Client: My target is a Cro/C1-type HTH DNA-binding domain-containing protein from Filimonas lacunae, possibly just one domain of it: MPRNSTYVKEGILTGKIKTWEQIFDLYSISWIALDSGFRNATLRKKSRDTADFNAKETLKLAALFGLTYGQLHKFNLKCTGNKEYFK

My starting binder is an antibody Fv, numbered sequentially along each chain: VH: EVQLVESGGGLVQPGGSLRLSCAASGFTVSDYFIHWVRQAPGKGLEWIGEIFPKGRILNVHEKFKDRFTISVDKAKNSAYLQMNSLRAEDTAVYYCTRDNLKDGISYGMAVWGQGTLVTVSS VL: DIQLTQSPSSLSASVGDRVTITCRASESLIIVGFKFLQWYQQKPGKAPKLLIYAIDNLQSGVPSRFSGSGSGTDFTLTISSLQPEDFATYYCQQNKGSVTFGQGTKLEIK

Co-folded model of the target and the binder:
Amino acid sequence: MPRNSTYVKEGILTGKIKTWEQIFDLYSISWIALDSGFRNATLRKKSRDTADFNAKETLKLAALFGLTYGQLHKFNLKCTGNKEYFK
Amino acid sequence: EVQLVESGGGLVQPGGSLRLSCAASGFTVSDYFIHWVRQAPGKGLEWIGEIFPKGRILNVHEKFKDRFTISVDKAKNSAYLQMNSLRAEDTAVYYCTRDNLKDGISYGMAVWGQGTLVTVSS
Amino acid sequence: DIQLTQSPSSLSASVGDRVTITCRASESLIIVGFKFLQWYQQKPGKAPKLLIYAIDNLQSGVPSRFSGSGSGTDFTLTISSLQPEDFATYYCQQNKGSVTFGQGTKLEIK
Repeated sequence: MPRNSTYVKEGILTGKIKTWEQIFDLYSISWIALDSGFRNATLRKKSRDTADFNAKETLKLAALFGLTYGQLHKFNLKCTGNKEYFK
Repeated sequence: EVQLVESGGGLVQPGGSLRLSCAASGFTVSDYFIHWVRQAPGKGLEWIGEIFPKGRILNVHEKFKDRFTISVDKAKNSAYLQMNSLRAEDTAVYYCTRDNLKDGISYGMAVWGQGTLVTVSS
Repeated sequence: DIQLTQSPSSLSASVGDRVTITCRASESLIIVGFKFLQWYQQKPGKAPKLLIYAIDNLQSGVPSRFSGSGSGTDFTLTISSLQPEDFATYYCQQNKGSVTFGQGTKLEIK
């Protein structure tokens, strides 16, 4: 894992990180793809439409970032702009 | 009291190998970034690499990647720098140092050992 | 690697002077509000000592005459009133990528 990957957890939990592009500024898409087993193109596509991450994918990425499933799922729903799920 | 103590430096011939130790006390070595940094006589600071076992992070600078290896022994609460194929330009004082880390955020290398001298000479 | 270039390479100053040392990075050292630049002091025969972390945060136990400032690529270490014990070499360091140090600035007291 790259050295700044450890910033992603705290960035998400404190609200400093609001988008997947901001995740990629700390933990590059190529490194996430390598460490998670995602294809780079698939990860980029789903990062732009986070509702497309399924439960298994969310669990895997949550573990990679040191987050719970619920924490990453909540973040991904906020990225869609759909706030009625997590008010 | 938080402390790091390097050992294992000495005189070695070119092409030789040496293992440096970094004994930690007052904290658990696996919970922090431990860095190796060297300084040739009269020169500046040069980073070698880092290890953070809890974060599954191990990085060695490309310059050293094929000759130097960094590891941790949890039972001895120690980090190690294995140096192979040593050259005259590897002559330096070698430091281990700990980042201050909180919630995955680094606050700089705040704890340094005293350093151990490695001399590579015929 | 991210290059750090310090200026000046050396300087002489008198006790009581205000001293500034600059560090220029080859790319921004700020990501999402996280700051990736530190300053260290090193005296002859001693290990480096952390002075400033994350551009402008004073490390515990460091005198308040030391301060850091800067933008994404240009950074400054300031000593507001130089003391005799401030004779040392000063290094900037980045940890955004593979760690690098500036080449150092040697401060001599007149």

How does it sit?

Consultant: All structures and binding changes here are computed, and none is confirmed by measurement. In CDR-L1, VL Ile31, Val32, Phe34 and Phe36 cover a target patch that includes Tyr7, Lys16, Gln22 and Leu26. VH CDR-H3 lies against the target helix carrying Thr6, Tyr7 and Glu10. VH CDR-H2 and VL CDR-L3 meet the target's N-terminal loop, Met1 to Asn4.

Client: Does VL V32F weaken or strengthen the grip on the target?

Consultant: It weakens the predicted grip greatly. Valine rests against target Lys16, Ile17 and Gln22, whereas phenylalanine leaves the first two for Asp25 and Leu26. VL Phe36 also loses target Asn4. The ring seems too large for valine's spot.

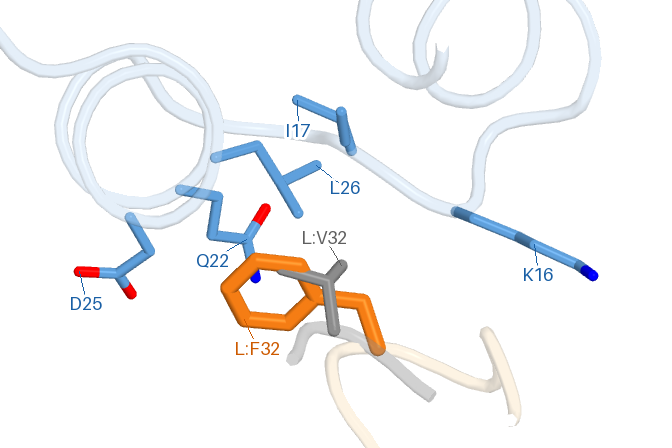
VL V32F, with the old side chain gray, the new one orange, and target Lys16, Ile17, Gln22, Asp25 and Leu26 blue. These views use one predicted model apiece and draw its polar contacts as dashes; the description keeps to bonds found in a majority of the models.

Client: Quick check on VH E50S: gain, loss, or wash?

Consultant: A predicted loss. This CDR-H2 glutamate forms a salt bridge with target Arg3, and short, neutral serine makes no lasting contact. Other contacts with target Met1, Arg3 and Asn4 go too, suggesting that the bridge steadies that loop in this design.

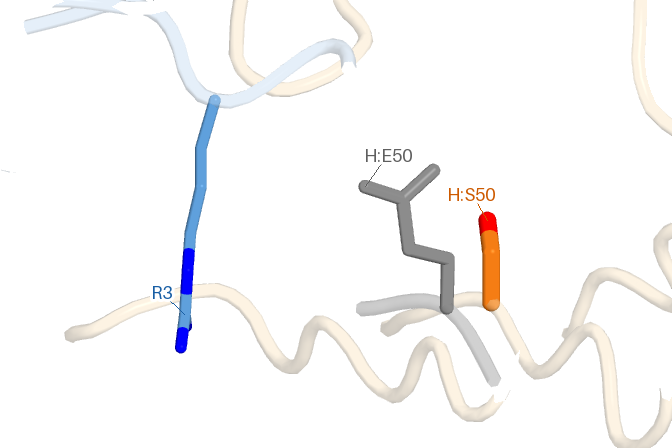
VH E50S with target Arg3.

Client: What is the expected affinity change for VL F34T?

Consultant: A large decrease is expected. The phenylalanine lies across target Tyr7, Gly11, Lys16 and Leu26, and with threonine the binder cannot be placed reliably. A small polar side chain probably cannot cover that surface.

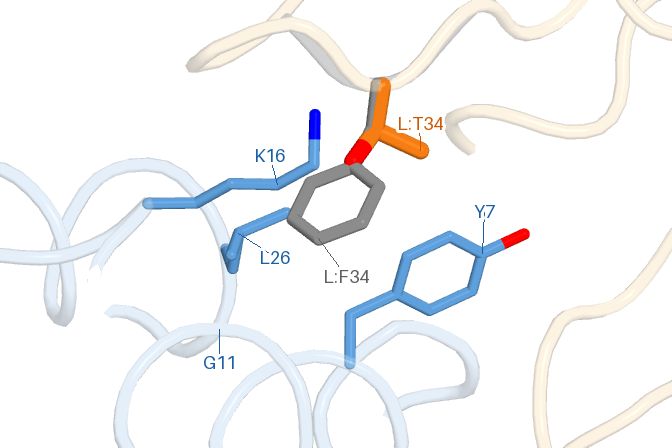
VL F34T laid onto the earlier pose, with target Tyr7, Gly11, Lys16 and Leu26.

Client: Suppose VH S106Y were present. Would this be a poorer binder?

Consultant: Yes, it is predicted to be poorer. This CDR-H3 serine has a backbone hydrogen bond to target Tyr7, while tyrosine finds no stable partner. VL gains contacts with target Leu26 and Tyr7, but VH loses packing against Met1, Thr6 and Tyr7, perhaps displaced by the added bulk.

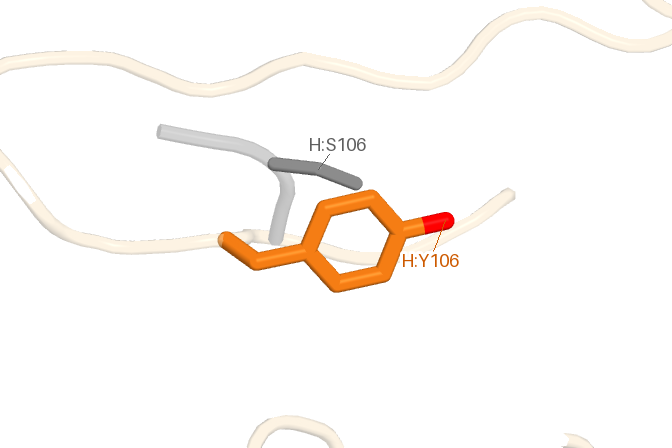
VH S106Y, with the old binder laid onto the new pose and no target residue near enough to draw.

Client: Is VL G33H something I'd regret ordering?

Consultant: Probably, as modelled binding gets much worse. The glycine only grazes target Lys16. Histidine meets target Trp31 and hydrogen-bonds to Asp35, but with the binder sitting differently. The original arrangement may need glycine's small size or backbone freedom.

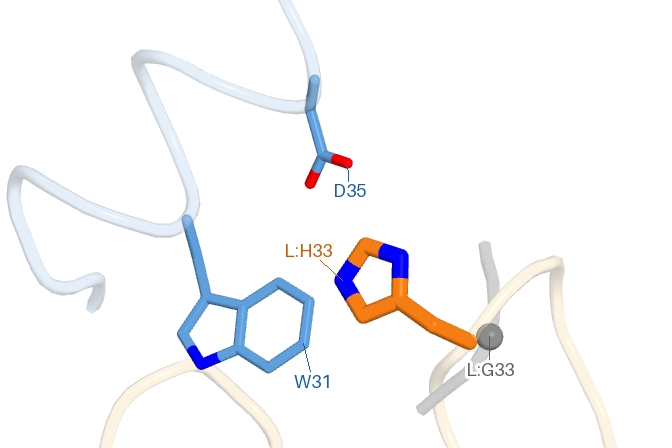
VL G33H with target Trp31 and Asp35, the old binder laid onto the new pose.

Client: Would VL F36P tighten or loosen the hold?

Consultant: It loosens the computed hold severely. Phenylalanine contacts target Asn4 and Tyr7, and the mutant has no dependable binding arrangement. Proline removes the aromatic ring and restricts the backbone, and either could be responsible.

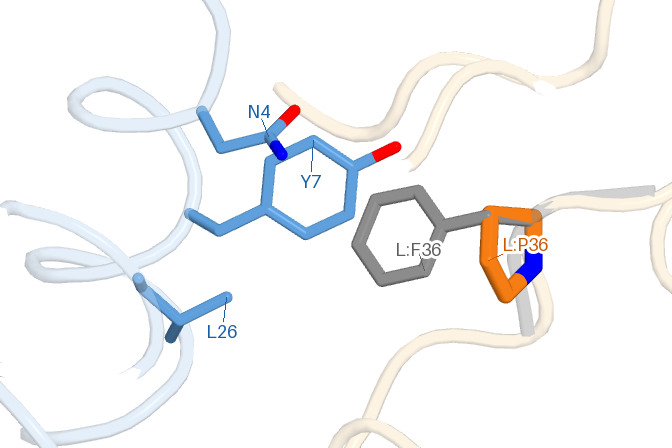
VL F36P laid onto the earlier pose, with target Asn4, Tyr7 and Leu26.

Client: Is VL V32D a gain, a loss, or a wash?

Consultant: A large predicted loss. Valine's packing against target Lys16, Ile17 and Gln22 gives way to an uncertain placement. Burying a carboxylate is costly, and nearby target Asp25 may repel it.

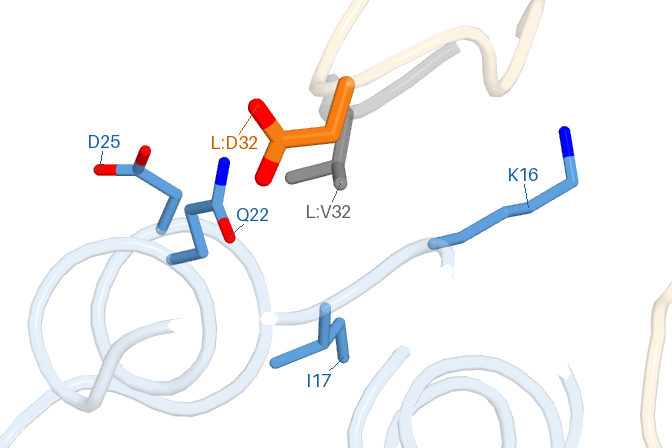
VL V32D laid onto the earlier pose, with target Lys16, Ile17, Gln22 and Asp25.

Client: How should affinity change with VH G104V?

Consultant: It is expected to fall sharply. Glycine makes a backbone hydrogen bond to target Thr6, whereas valine merely brushes Glu10. VH Ser106 also loses its bond to target Tyr7, and VL Phe36 its contact with Asn4. A branched side chain likely keeps the CDR-H3 backbone away from the helix.

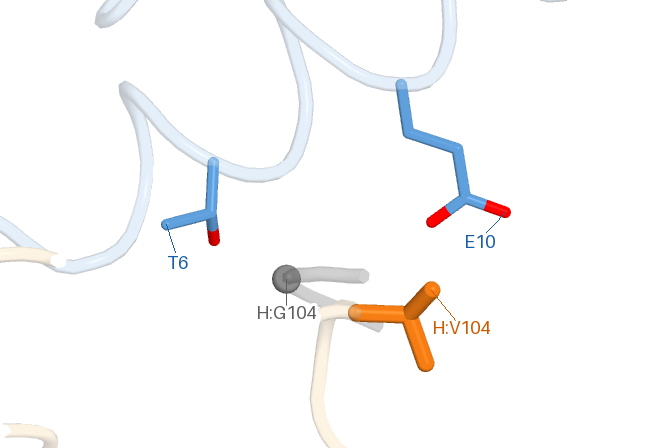
VH G104V with target Thr6 and Glu10.

Client: If VL V32E were present, would binding suffer?

Consultant: Yes, badly, by prediction. No trustworthy complex emerges to replace valine's contacts, so extra reach does not rescue an acid. Together, the mutations here suggest a need for something compact and nonpolar.

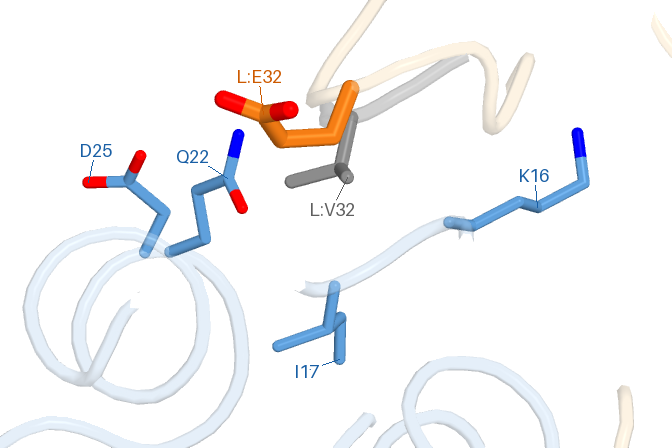
VL V32E laid onto the earlier pose, with target Lys16, Ile17, Gln22 and Asp25.

Client: Would I regret ordering VL N95R?

Consultant: No, it improves predicted binding. This CDR-L3 position swaps a backbone hydrogen bond to target Arg3 for a hydrogen bond to Tyr7. VH Asn59 now bonds to Arg3, and VL Phe36 reaches target Leu26. These gains apparently outweigh losing the VH Glu50 salt bridge and VH packing against target Met1 and Thr6. This mutant replaces the starting design as the template, the basis for mutation and comparison.

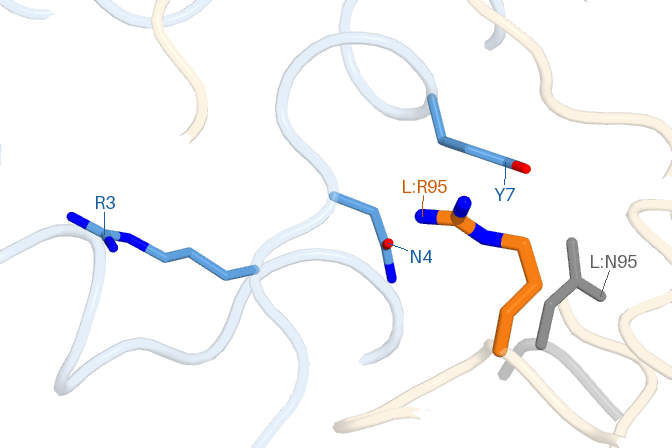
VL N95R with target Arg3, Asn4 and Tyr7.

Client: Does VH D103T weaken or strengthen that template's grip?

Consultant: Neither, the modelled grip is essentially unchanged. The CDR-H3 aspartate sits near the like charge of target Glu10, and threonine offers it a hydrogen bond instead. However, VL Arg95 loses its bond to target Tyr7, which may cancel the benefit. The template keeps aspartate.

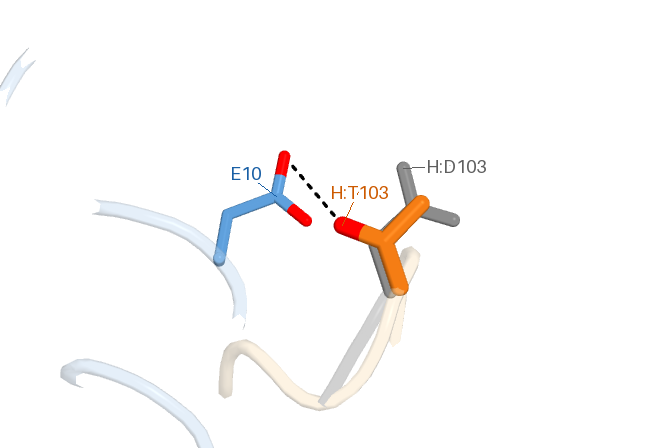
VH D103T with target Glu10.

Client: Gain, loss, or wash for VL F34L?

Consultant: A heavy computed loss. In the template, the ring spans target Tyr7, Glu10, Gly11, Lys16 and Leu26, while leucine yields no convincing fit. Since threonine also fares badly, the broad, flat shape probably matters beyond hydrophobicity alone.

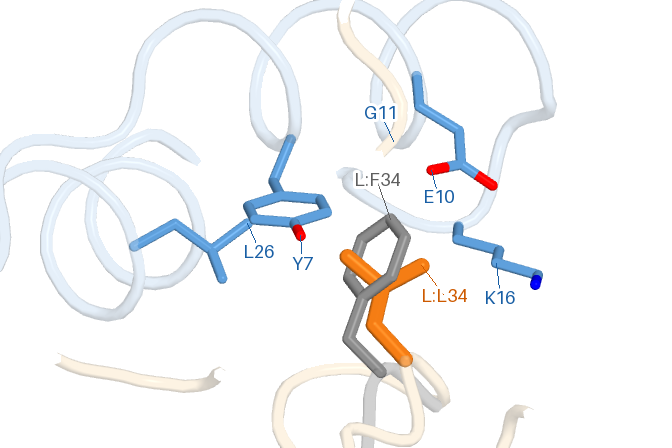
VL F34L with target Tyr7, Glu10, Gly11, Lys16 and Leu26.

Client: What affinity change is expected from VH I105E?

Consultant: A steep predicted decrease. Isoleucine nestles against target Tyr7 and Glu10, and the mutant's position on the target is unresolved. Glutamate presumably sacrifices nonpolar packing while bringing a negative charge up to Glu10.

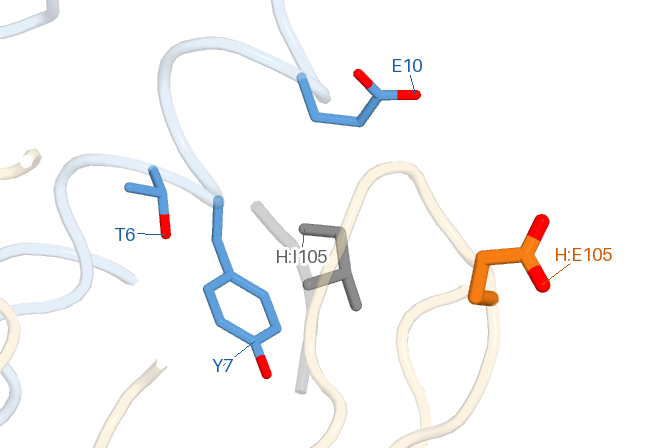
VH I105E laid onto the earlier pose, with target Thr6, Tyr7 and Glu10.

Client: Suppose the template carried VL G97S. Would it bind more poorly?

Consultant: No, it is predicted to bind better. This CDR-L3 glycine hardly reaches target Pro2. Serine contacts both Met1 and Pro2 and hydrogen-bonds to the Met1 backbone, plausibly securing the target's N-terminus. It joins VL N95R in the template.

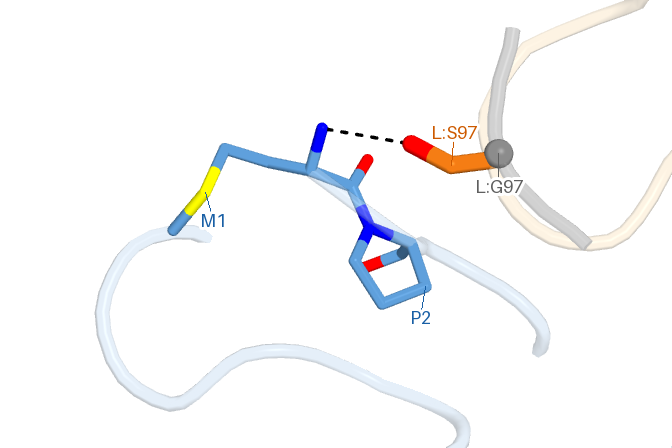
VL G97S with target Met1 and Pro2.

Client: Binding-wise, would I regret VL I31R?

Consultant: Probably, since computed binding gets far worse. Isoleucine leans on target Asp25 and Leu26; arginine forms a salt bridge with Asp25 but leaves Leu26. Although VL Val32 picks up target Ile17 and Leu26, VL Ser97 loses its Met1 bond and Pro2 contact. The new charge pair seems not to repay those losses.

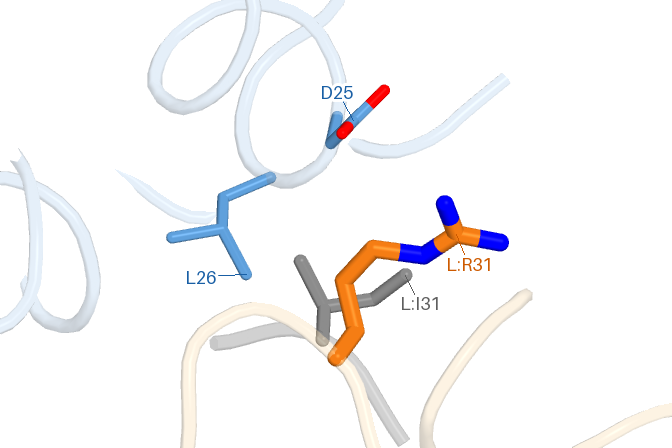
VL I31R with target Asp25 and Leu26.

Client: Which design comes out best?

Consultant: VL N95R+G97S, with a confidently modelled interface and far better predicted binding than the start: VH: EVQLVESGGGLVQPGGSLRLSCAASGFTVSDYFIHWVRQAPGKGLEWIGEIFPKGRILNVHEKFKDRFTISVDKAKNSAYLQMNSLRAEDTAVYYCTRDNLKDGISYGMAVWGQGTLVTVSS VL: DIQLTQSPSSLSASVGDRVTITCRASESLIIVGFKFLQWYQQKPGKAPKLLIYAIDNLQSGVPSRFSGSGSGTDFTLTISSLQPEDFATYYCQQRKSSVTFGQGTKLEIK

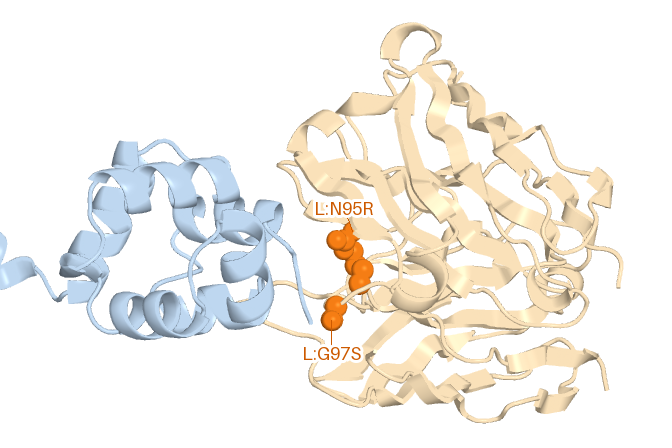
The whole final complex, target pale blue and binder pale orange, with the VL N95R+G97S side chains as orange spheres.

Client: So what does this target want from a binder?

Consultant: The predictions favor closely fitted nonpolar side chains over the surface around target Tyr7 and Leu26: aromatic rings at VL Phe34 and Phe36, compact VL Val32, and isoleucine at VL 31 and VH 105. They favor keeping VL Gly33, VH Gly104 and VH Ser106 small, with the latter two making backbone hydrogen bonds to the target helix. In CDR-L3 they favor polar groups, with long VL Arg95 bonding to target Asn4 and Tyr7 and small VL Ser97 to Met1.

They argue against charges at the nonpolar positions, even when a salt bridge forms, against added bulk in tight spots, and against removing either ring. Target Arg3 also appears to need a polar partner, VH Glu50 at the start and VH Asn59 in the best design.